Student: The target is a MIP18 family-like domain-containing protein from Alphaproteobacteria. Its site is a patch of loops and neighbouring helices, and the binder is an antibody Fv.

Target: MTEQAPPLEGTPLIAPSSTEHPLYDSVVEACRSVYDPEIPVNIYDLGLVYTIRIDDEGAVDVTMTLTAPGCPVAGEMPGWVAAAIEPLPGVKQVDVDLTWEPQWGMEMMSDEARLELGFM

Starting design: VH: EVQLVQSGPEVKKPGASIKVSCRASGYTSTSPSPTWVRQAPGQGLEWMGWIIGLLGKTNSAQKFQGRVTMTTDTSTSTAYMEVRSLRSDDTAVYYCARDDPDRPTRFSLAYWGQGTLVTVSS VL: DIVMTQSPLSLPVTLGQPASISCRSSRGLVESNGQIYLNWFQQRPGQSPRRLIHNASNRASGVPDRFSGSGSRTDFTLKISRVEAEDVGVYYCMQNLQLPLTFGQGTKVEIK

Co-folded model of the target and the binder:
Amino acid sequence: MTEQAPPLEGTPLIAPSSTEHPLYDSVVEACRSVYDPEIPVNIYDLGLVYTIRIDDEGAVDVTMTLTAPGCPVAGEMPGWVAAAIEPLPGVKQVDVDLTWEPQWGMEMMSDEARLELGFM
Amino acid sequence: EVQLVQSGPEVKKPGASIKVSCRASGYTSTSPSPTWVRQAPGQGLEWMGWIIGLLGKTNSAQKFQGRVTMTTDTSTSTAYMEVRSLRSDDTAVYYCARDDPDRPTRFSLAYWGQGTLVTVSS
Amino acid sequence: DIVMTQSPLSLPVTLGQPASISCRSSRGLVESNGQIYLNWFQQRPGQSPRRLIHNASNRASGVPDRFSGSGSRTDFTLKISRVEAEDVGVYYCMQNLQLPLTFGQGTKVEIK
Repeated sequence: MTEQAPPLEGTPLIAPSSTEHPLYDSVVEACRSVYDPEIPVNIYDLGLVYTIRIDDEGAVDVTMTLTAPGCPVAGEMPGWVAAAIEPLPGVKQVDVDLTWEPQWGMEMMSDEARLELGFM
Repeated sequence: EVQLVQSGPEVKKPGASIKVSCRASGYTSTSPSPTWVRQAPGQGLEWMGWIIGLLGKTNSAQKFQGRVTMTTDTSTSTAYMEVRSLRSDDTAVYYCARDDPDRPTRFSLAYWGQGTLVTVSS
Repeated sequence: DIVMTQSPLSLPVTLGQPASISCRSSRGLVESNGQIYLNWFQQRPGQSPRRLIHNASNRASGVPDRFSGSGSRTDFTLKISRVEAEDVGVYYCMQNLQLPLTFGQGTKVEIK
């Protein structure tokens, strides 16, 4: 009964996500509008979003990673994520941080995304 | 601005193979990940498949599985598509296409190569 | 596979007049994230395709504003507000919701 479960939406990779916050689902859908330039999958289903924290005042803190550390758009993607979330009603402030721990791997991609890309 | 430059036109006999190249420039990404589309003379557009260069993973339309191979060479920013066992109905213009890496979407095919005419005749 | 059906397949137009092309998909192309997985391409004679519209209504960079896209779910329209001679060619819709990517049959626009 001690098998390590695969990462699940809202489970802690770095810190717990605010999955019960009223804005959580809207923030997730905003992340699903942001696509990776090398893998044509939105960054949420790709498994690049590690945590979403939202406080009672509508401040949103996203921790995410990239598929490749040498990616030329590494400095731009946090801005794309922030720009997707900022216009949501109830959002006051958005901070998006990059992390390299844990390192991203293909196992973090959702099963739905794998099936759609033909990876089984 | 992104440019996709393909190899030149070729004439082949039935049963031969063709390897079409697609070289990218102006990309901010290091890994080419094109979609391949073909167009028979006077006909519409037909999706053949795609490759994710970063992962080395491919997906191709069922009618081409078993005789199409897609590869990449990241050192030259070049993708390749090979069709084996050519038939006369493989005569077509072959295109590579790709999203805008600076404004990514899902397979919306922002940039297209100039096309490679492959003629298969006896 | 998602079937994309265009009408008309042939569209003779008068210079300076509006033109309209319809595209219908066999399933809805809108997801809960607000994305609409429908694109329009123009292919001028002897040239490769050029993306005009993505996300059903978003005009691509460098595309004149006389081109506009609209529609929802399964029914989509490309409009040209004032047809110019350079607009001759074949127009294709394409869905990018799922693989395989599928195109409409094409609409050939000609000046009459």

How do they meet?

Tutor: The heavy chain surrounds the target loop from Tyr35 to Pro40 and reaches the hydrophobic Met106, Leu117 and Phe119. Binder residues carry H: or L: for heavy or light chain, target residues have no prefix, and numbering is sequential along each chain. All structures and changes in binding here come from computation, not measurement. Each variant is built on and compared with the reference, the best design so far.

Student: Is it correct to say that the H:Arg106 to Pro variant outperforms the starting design?

Tutor: No, it is predicted to underperform badly. This CDR-H3 arginine lies against Tyr35 and forms a salt bridge with Glu116. Proline has neither its reach nor its charge, but the variant cannot be placed reliably, so the cause is uncertain.

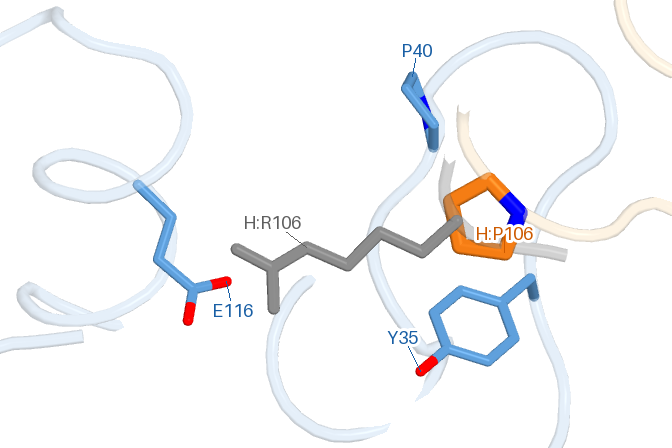
H:Arg106 to Pro is shown near Tyr35, Pro40 and Glu116, with the old side chain gray, the new one orange and target residues blue. Each close-up shows one of several predicted models, with close polar atoms joined by dashes; some don't hold up in repeat predictions, and the text doesn't count them.

Student: Is H:Ser29 to Asn worse at binding than the reference?

Tutor: No, it is predicted to be equivalent. Either small polar side chain at this CDR-H1 position only grazes Glu38 and Pro72, and the serine stays.

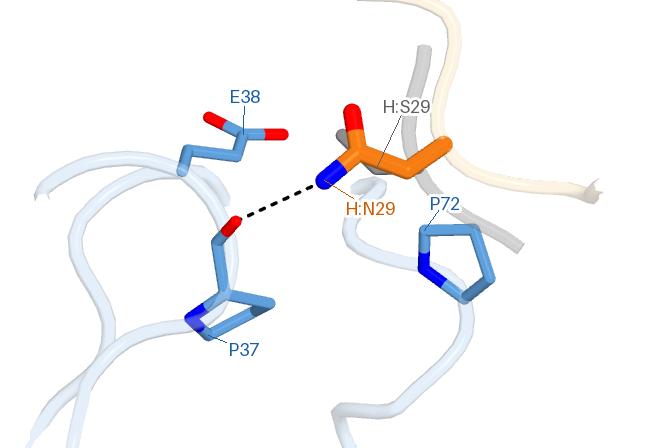
H:Ser29 to Asn is shown with target Pro37, Glu38 and Pro72.

Student: Is H:Arg106 to Tyr expected to keep, gain or lose binding?

Tutor: It is likely to lose a great deal. No dependable pose emerges. Tyrosine is large but cannot form the salt bridge to Glu116, which suggests that bulk alone is no substitute for arginine.

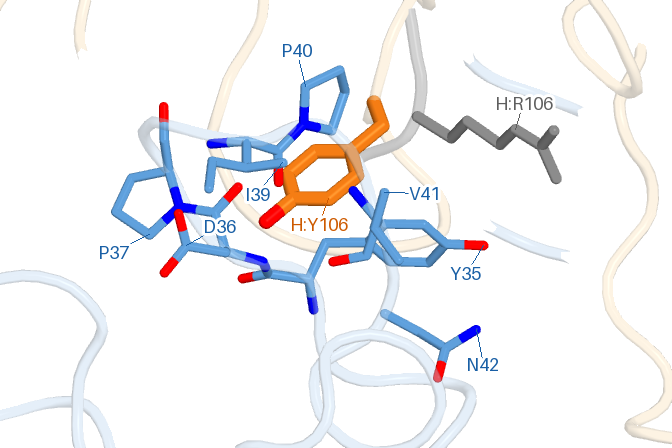
H:Arg106 to Tyr is overlaid on the reference pose, near target residues including Tyr35 and Pro40.

Student: Does combining H:Asp102 to Asn, H:Pro104 to Ser and H:Arg106 to Asp outperform the reference?

Tutor: No, predicted binding is far weaker, with no trustworthy pose. Asparagine removes a negative charge near Glu76, but serine replaces a ring nestled against Tyr35, Asp36, Pro37 and Trp80, and aspartate reverses the charge facing Glu116. The effects of these CDR-H3 mutations cannot be separated here.

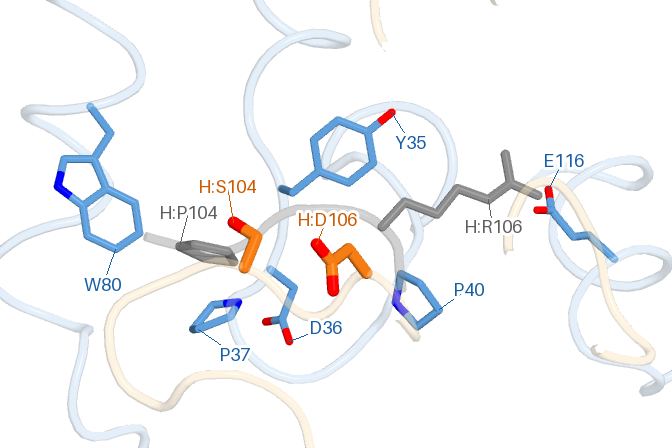
H:Pro104 to Ser and H:Arg106 to Asp are shown with target residues including Tyr35, Trp80 and Glu116.

Student: Is H:Ser29 to His worse than the reference?

Tutor: No, its computed binding is about equal, so serine remains. Even the larger ring only brushes Glu38 and Pro72.

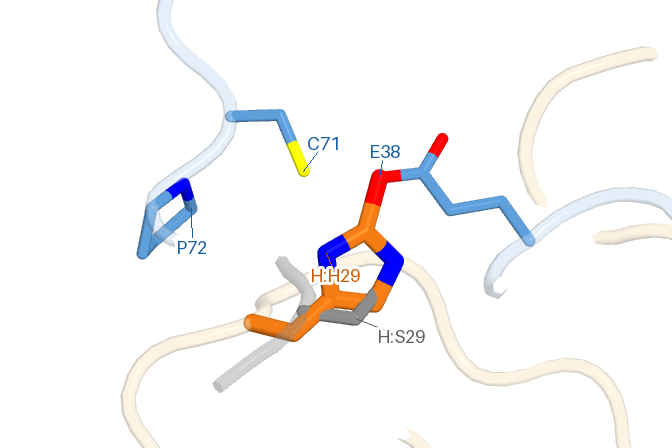
H:Ser29 to His is shown with target Glu38, Cys71 and Pro72.

Student: Should L:Tyr37 to Phe keep, gain or lose binding?

Tutor: It is likely to gain, and it becomes the reference. Removing the hydroxyl in CDR-L1 turns a hydrogen bond with Tyr35 into a faint contact. Elsewhere, H:Leu54 meets Thr67, while L:Asn33 loses its contacts with Glu29 and Arg32. These changes do not clearly explain the gain.

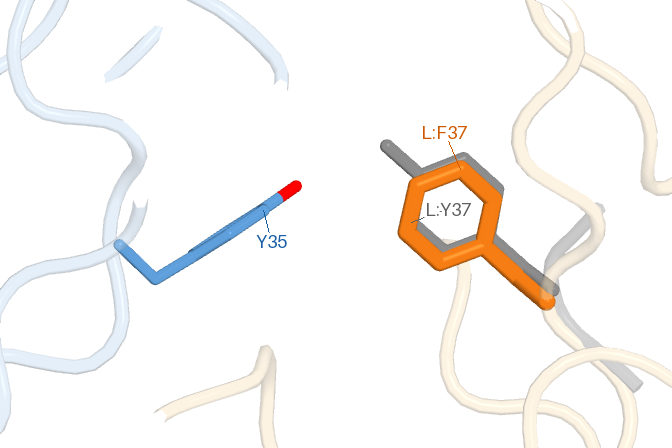
L:Tyr37 to Phe is shown with target Tyr35.

Student: With L:Phe37 in place, does H:Arg106 to Pro outperform the reference?

Tutor: No, it is predicted to fall far short. Here the arginine hydrogen-bonds to the Pro40 backbone as well as engaging Tyr35 and Glu116. Proline can supply neither polar interaction, and the variant's placement is again uncertain.

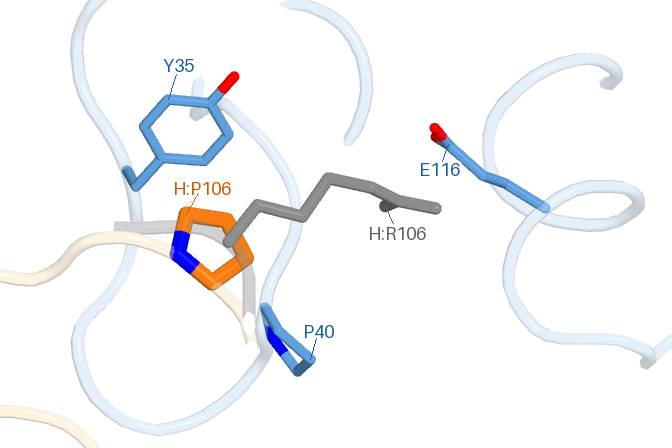
H:Arg106 to Pro is shown with target Tyr35, Pro40 and Glu116.

Student: Is H:Asp99 to Asn worse at binding?

Tutor: Yes, it is predicted to be worse. This CDR-H3 aspartate has no stable contact with the target. Asparagine skims Asp36 and Pro37, and H:Ser29 gains contact with Glu38, so the contacts leave the loss unexplained. Perhaps the charge helps organise the binder's own loop.

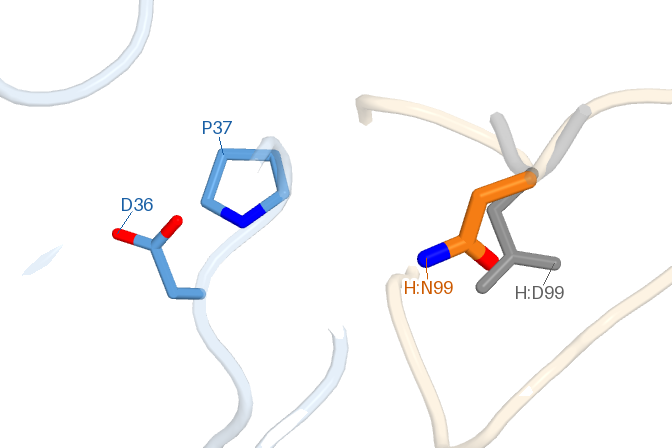
H:Asp99 to Asn is shown with target Asp36 and Pro37.

Student: Is H:Arg103 to Val expected to keep, gain or lose binding?

Tutor: It is likely to lose heavily. The arginine makes no lasting target contact, yet with valine there is no reliable pose. A short, branched side chain might alter the shape of CDR-H3, or the lost charge might matter, but both are inferences.

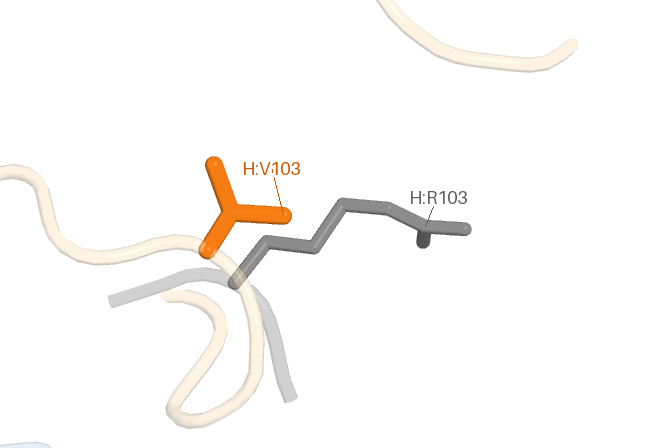
H:Arg103 to Val is overlaid on the reference pose, with no target residue close enough to draw.

Student: Is it correct that L:Glu31 to Tyr outperforms the reference?

Tutor: No, predicted performance is on par, and the glutamate stays. Tyrosine removes a CDR-L1 negative charge near Glu116 but finds no steady partner. H:Ile52 gains contact with Leu117, while H:Asn59 loses its hydrogen bond to that residue's backbone, so the changes may cancel.

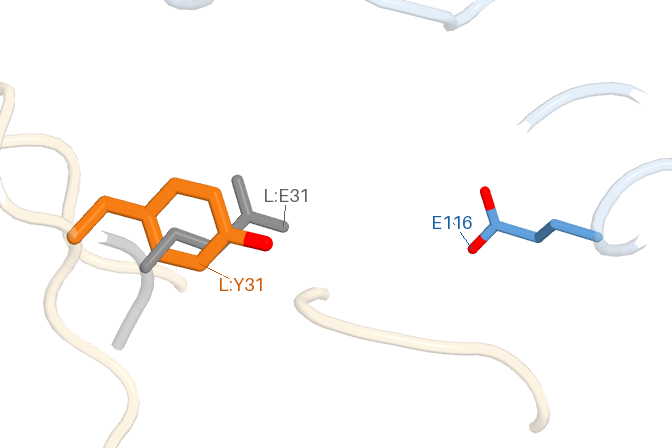
L:Glu31 to Tyr is shown with target Glu116.

Student: Is the variant with H:Thr30 to Ser, H:Thr105 to Gly and L:Leu99 to Gln worse?

Tutor: No, it is predicted to bind better, and all three mutations carry forward. In CDR-H1, H:Ser30 hydrogen-bonds through its backbone to Glu38, which threonine only grazes. H:Gly105 in CDR-H3 keeps a marginal contact with Tyr35 and Pro40. In CDR-L3, leucine's packing against Leu117 gives way to glutamine's light touch on Glu116.

CDR-H2 shifts too: H:Lys57 gains a hydrogen bond to the Gly118 backbone, H:Ile52 takes over Pro40 from H:Trp50 while leaving Phe119, and H:Leu54 leaves Thr67. The new hydrogen bonds may help, but no single mutation can take the credit.

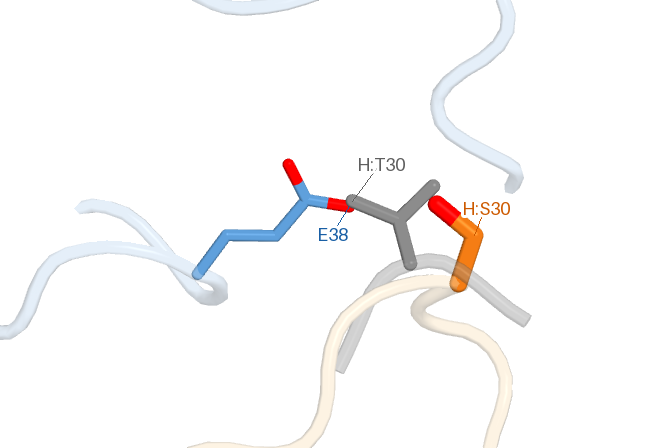
H:Thr30 to Ser is shown with target Glu38.

Student: Would H:Asp102 to Tyr keep, gain or lose binding?

Tutor: It is likely to gain, and this variant is the new reference. Aspartate holds a negative charge close to Glu76, whereas tyrosine rests against Val73 in a target helix. Relief of repulsion and added hydrophobic contact plausibly both contribute.

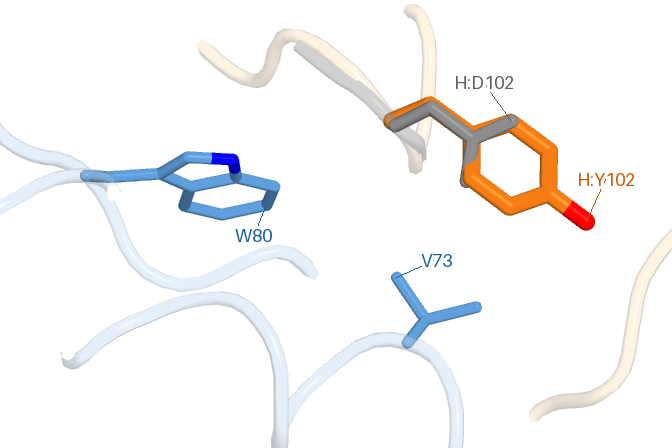
H:Asp102 to Tyr is shown with target Val73 and Trp80.

Student: Do H:Ser29 to Glu, H:Ile52 to Leu and H:Leu55 to Asn together outperform that reference?

Tutor: No, modelled binding is much weaker. H:Ser29 by now hydrogen-bonds to Glu38, and glutamate loses that bond. In CDR-H2, H:Ile52 fits against Ile39 and Pro40, where leucine makes only glancing contacts. H:Leu55 covers Ile39, Met106 and Phe119, while polar asparagine scarcely reaches Met106. H:Thr28 also leaves Pro72, although H:Arg106 gains a hydrogen bond to Tyr35. Poorer hydrophobic packing is a plausible cause, but no mutation is isolated.

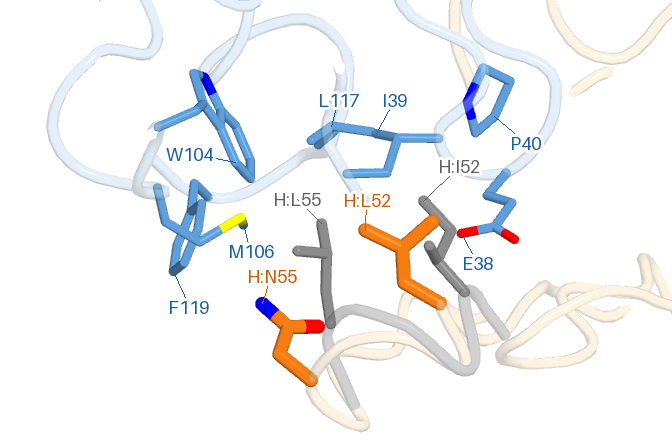
H:Ile52 to Leu and H:Leu55 to Asn are shown with target residues including Ile39, Pro40, Met106 and Phe119.

Student: Is H:Arg106 to Pro worse when made in the current reference?

Tutor: Yes, predicted binding is worse. This time the complex holds a pose, with proline still against Tyr35 but no salt bridge to Glu116. That points to the charge pair as an important part of arginine's contribution.

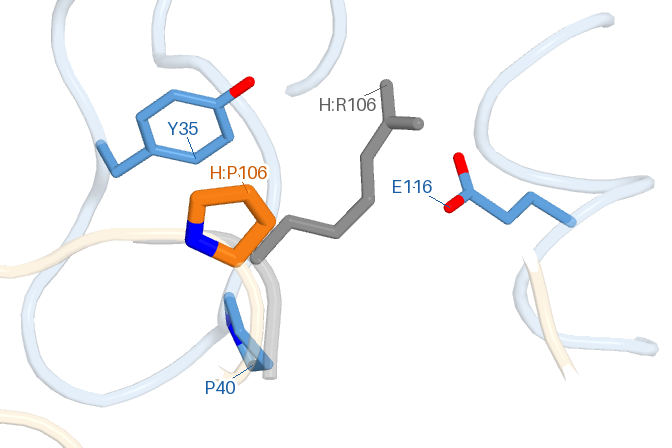
H:Arg106 to Pro is shown beside target Tyr35, Pro40 and Glu116.

Student: Is H:Pro104 to Ser expected to keep, gain or lose binding?

Tutor: A large loss is likely. Serine keeps none of proline's packing with Tyr35, Asp36, Pro37 and Trp80. The damage spreads: H:Thr28 leaves Pro72, H:Arg106 no longer lies against Tyr35, and H:Arg98 loses a hydrogen bond to the Pro37 backbone. Proline probably both fills this spot and stiffens CDR-H3.

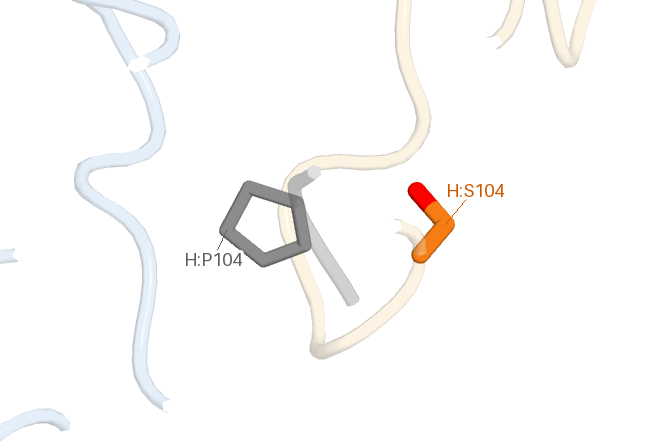
H:Pro104 to Ser is shown with the reference binder overlaid on the variant's pose and no target residue close enough to draw.

Student: Does H:Arg106 to Gln outperform the reference?

Tutor: No, it is predicted to underperform. Glutamine preserves the Tyr35 contact but, being neutral, cannot form the salt bridge. The hydrogen bonds from the H:Ser30 backbone to Glu38 and from H:Arg98 to the Pro37 backbone also disappear. A long polar side chain seems insufficient without the charge.

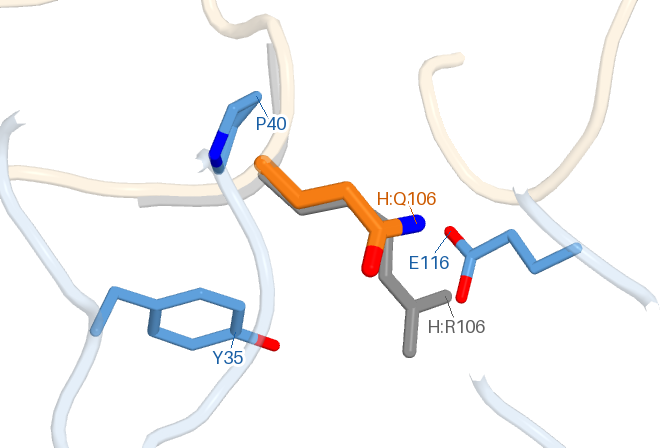
H:Arg106 to Gln is shown with target Tyr35, Pro40 and Glu116.

Student: Is H:Pro104 to Trp worse than the reference?

Tutor: Yes, its computed binding is far worse. Despite its size, tryptophan only brushes Tyr35. H:Pro101 gains contact with Pro37, but H:Arg98 loses its hydrogen bond there and H:Tyr102 parts from Val73. Since small serine also fares badly, proline's compact shape and constrained backbone seem to be what counts.

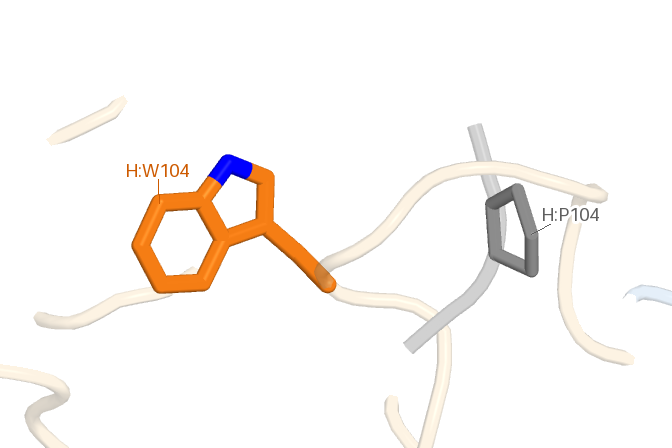
H:Pro104 to Trp is shown with the reference binder overlaid on the variant's pose and no target residue near enough to draw.

Student: Which design is best overall?

Tutor: The one carrying L:Tyr37 to Phe, H:Thr30 to Ser, H:Thr105 to Gly, L:Leu99 to Gln and H:Asp102 to Tyr. It is predicted to bind far better than the start, and its interface is modelled with confidence.

Final design: VH: EVQLVQSGPEVKKPGASIKVSCRASGYTSSSPSPTWVRQAPGQGLEWMGWIIGLLGKTNSAQKFQGRVTMTTDTSTSTAYMEVRSLRSDDTAVYYCARDDPYRPGRFSLAYWGQGTLVTVSS VL: DIVMTQSPLSLPVTLGQPASISCRSSRGLVESNGQIFLNWFQQRPGQSPRRLIHNASNRASGVPDRFSGSGSRTDFTLKISRVEAEDVGVYYCMQNLQQPLTFGQGTKVEIK

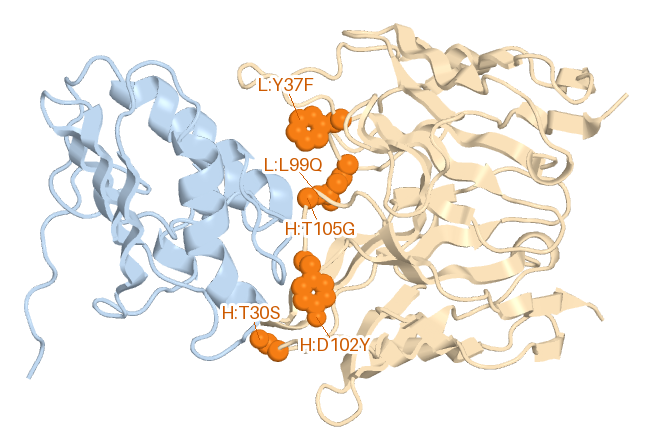
The final complex is shown with the target pale blue, the binder pale orange and side chains that differ from the start as orange spheres.

Student: What does this target want from a binder?

Tutor: In CDR-H3, the predictions favor rigid H:Pro104 against Tyr35 to Pro37 and Trp80, positive H:Arg106 paired with Glu116, and aromatic H:Tyr102 on Val73 in place of an acid near Glu76.

The favored design also covers Ile39, Pro40, Met106 and Phe119 with aliphatic H:Ile52 and H:Leu55, and offers Glu38 hydrogen bonds from small CDR-H1 serines, though that evidence comes from contacts and combined mutations. In the light chain, L:Phe37 is preferred to tyrosine, and L:Gln99 hydrogen-bonds to the Glu116 backbone in the final model.

The predictions argue against replacing H:Pro104, removing the charge of H:Arg106 and, more tentatively, making the CDR-H2 patch polar. They also favor keeping H:Asp99 and H:Arg103, which appear to matter even without steady contact with the target.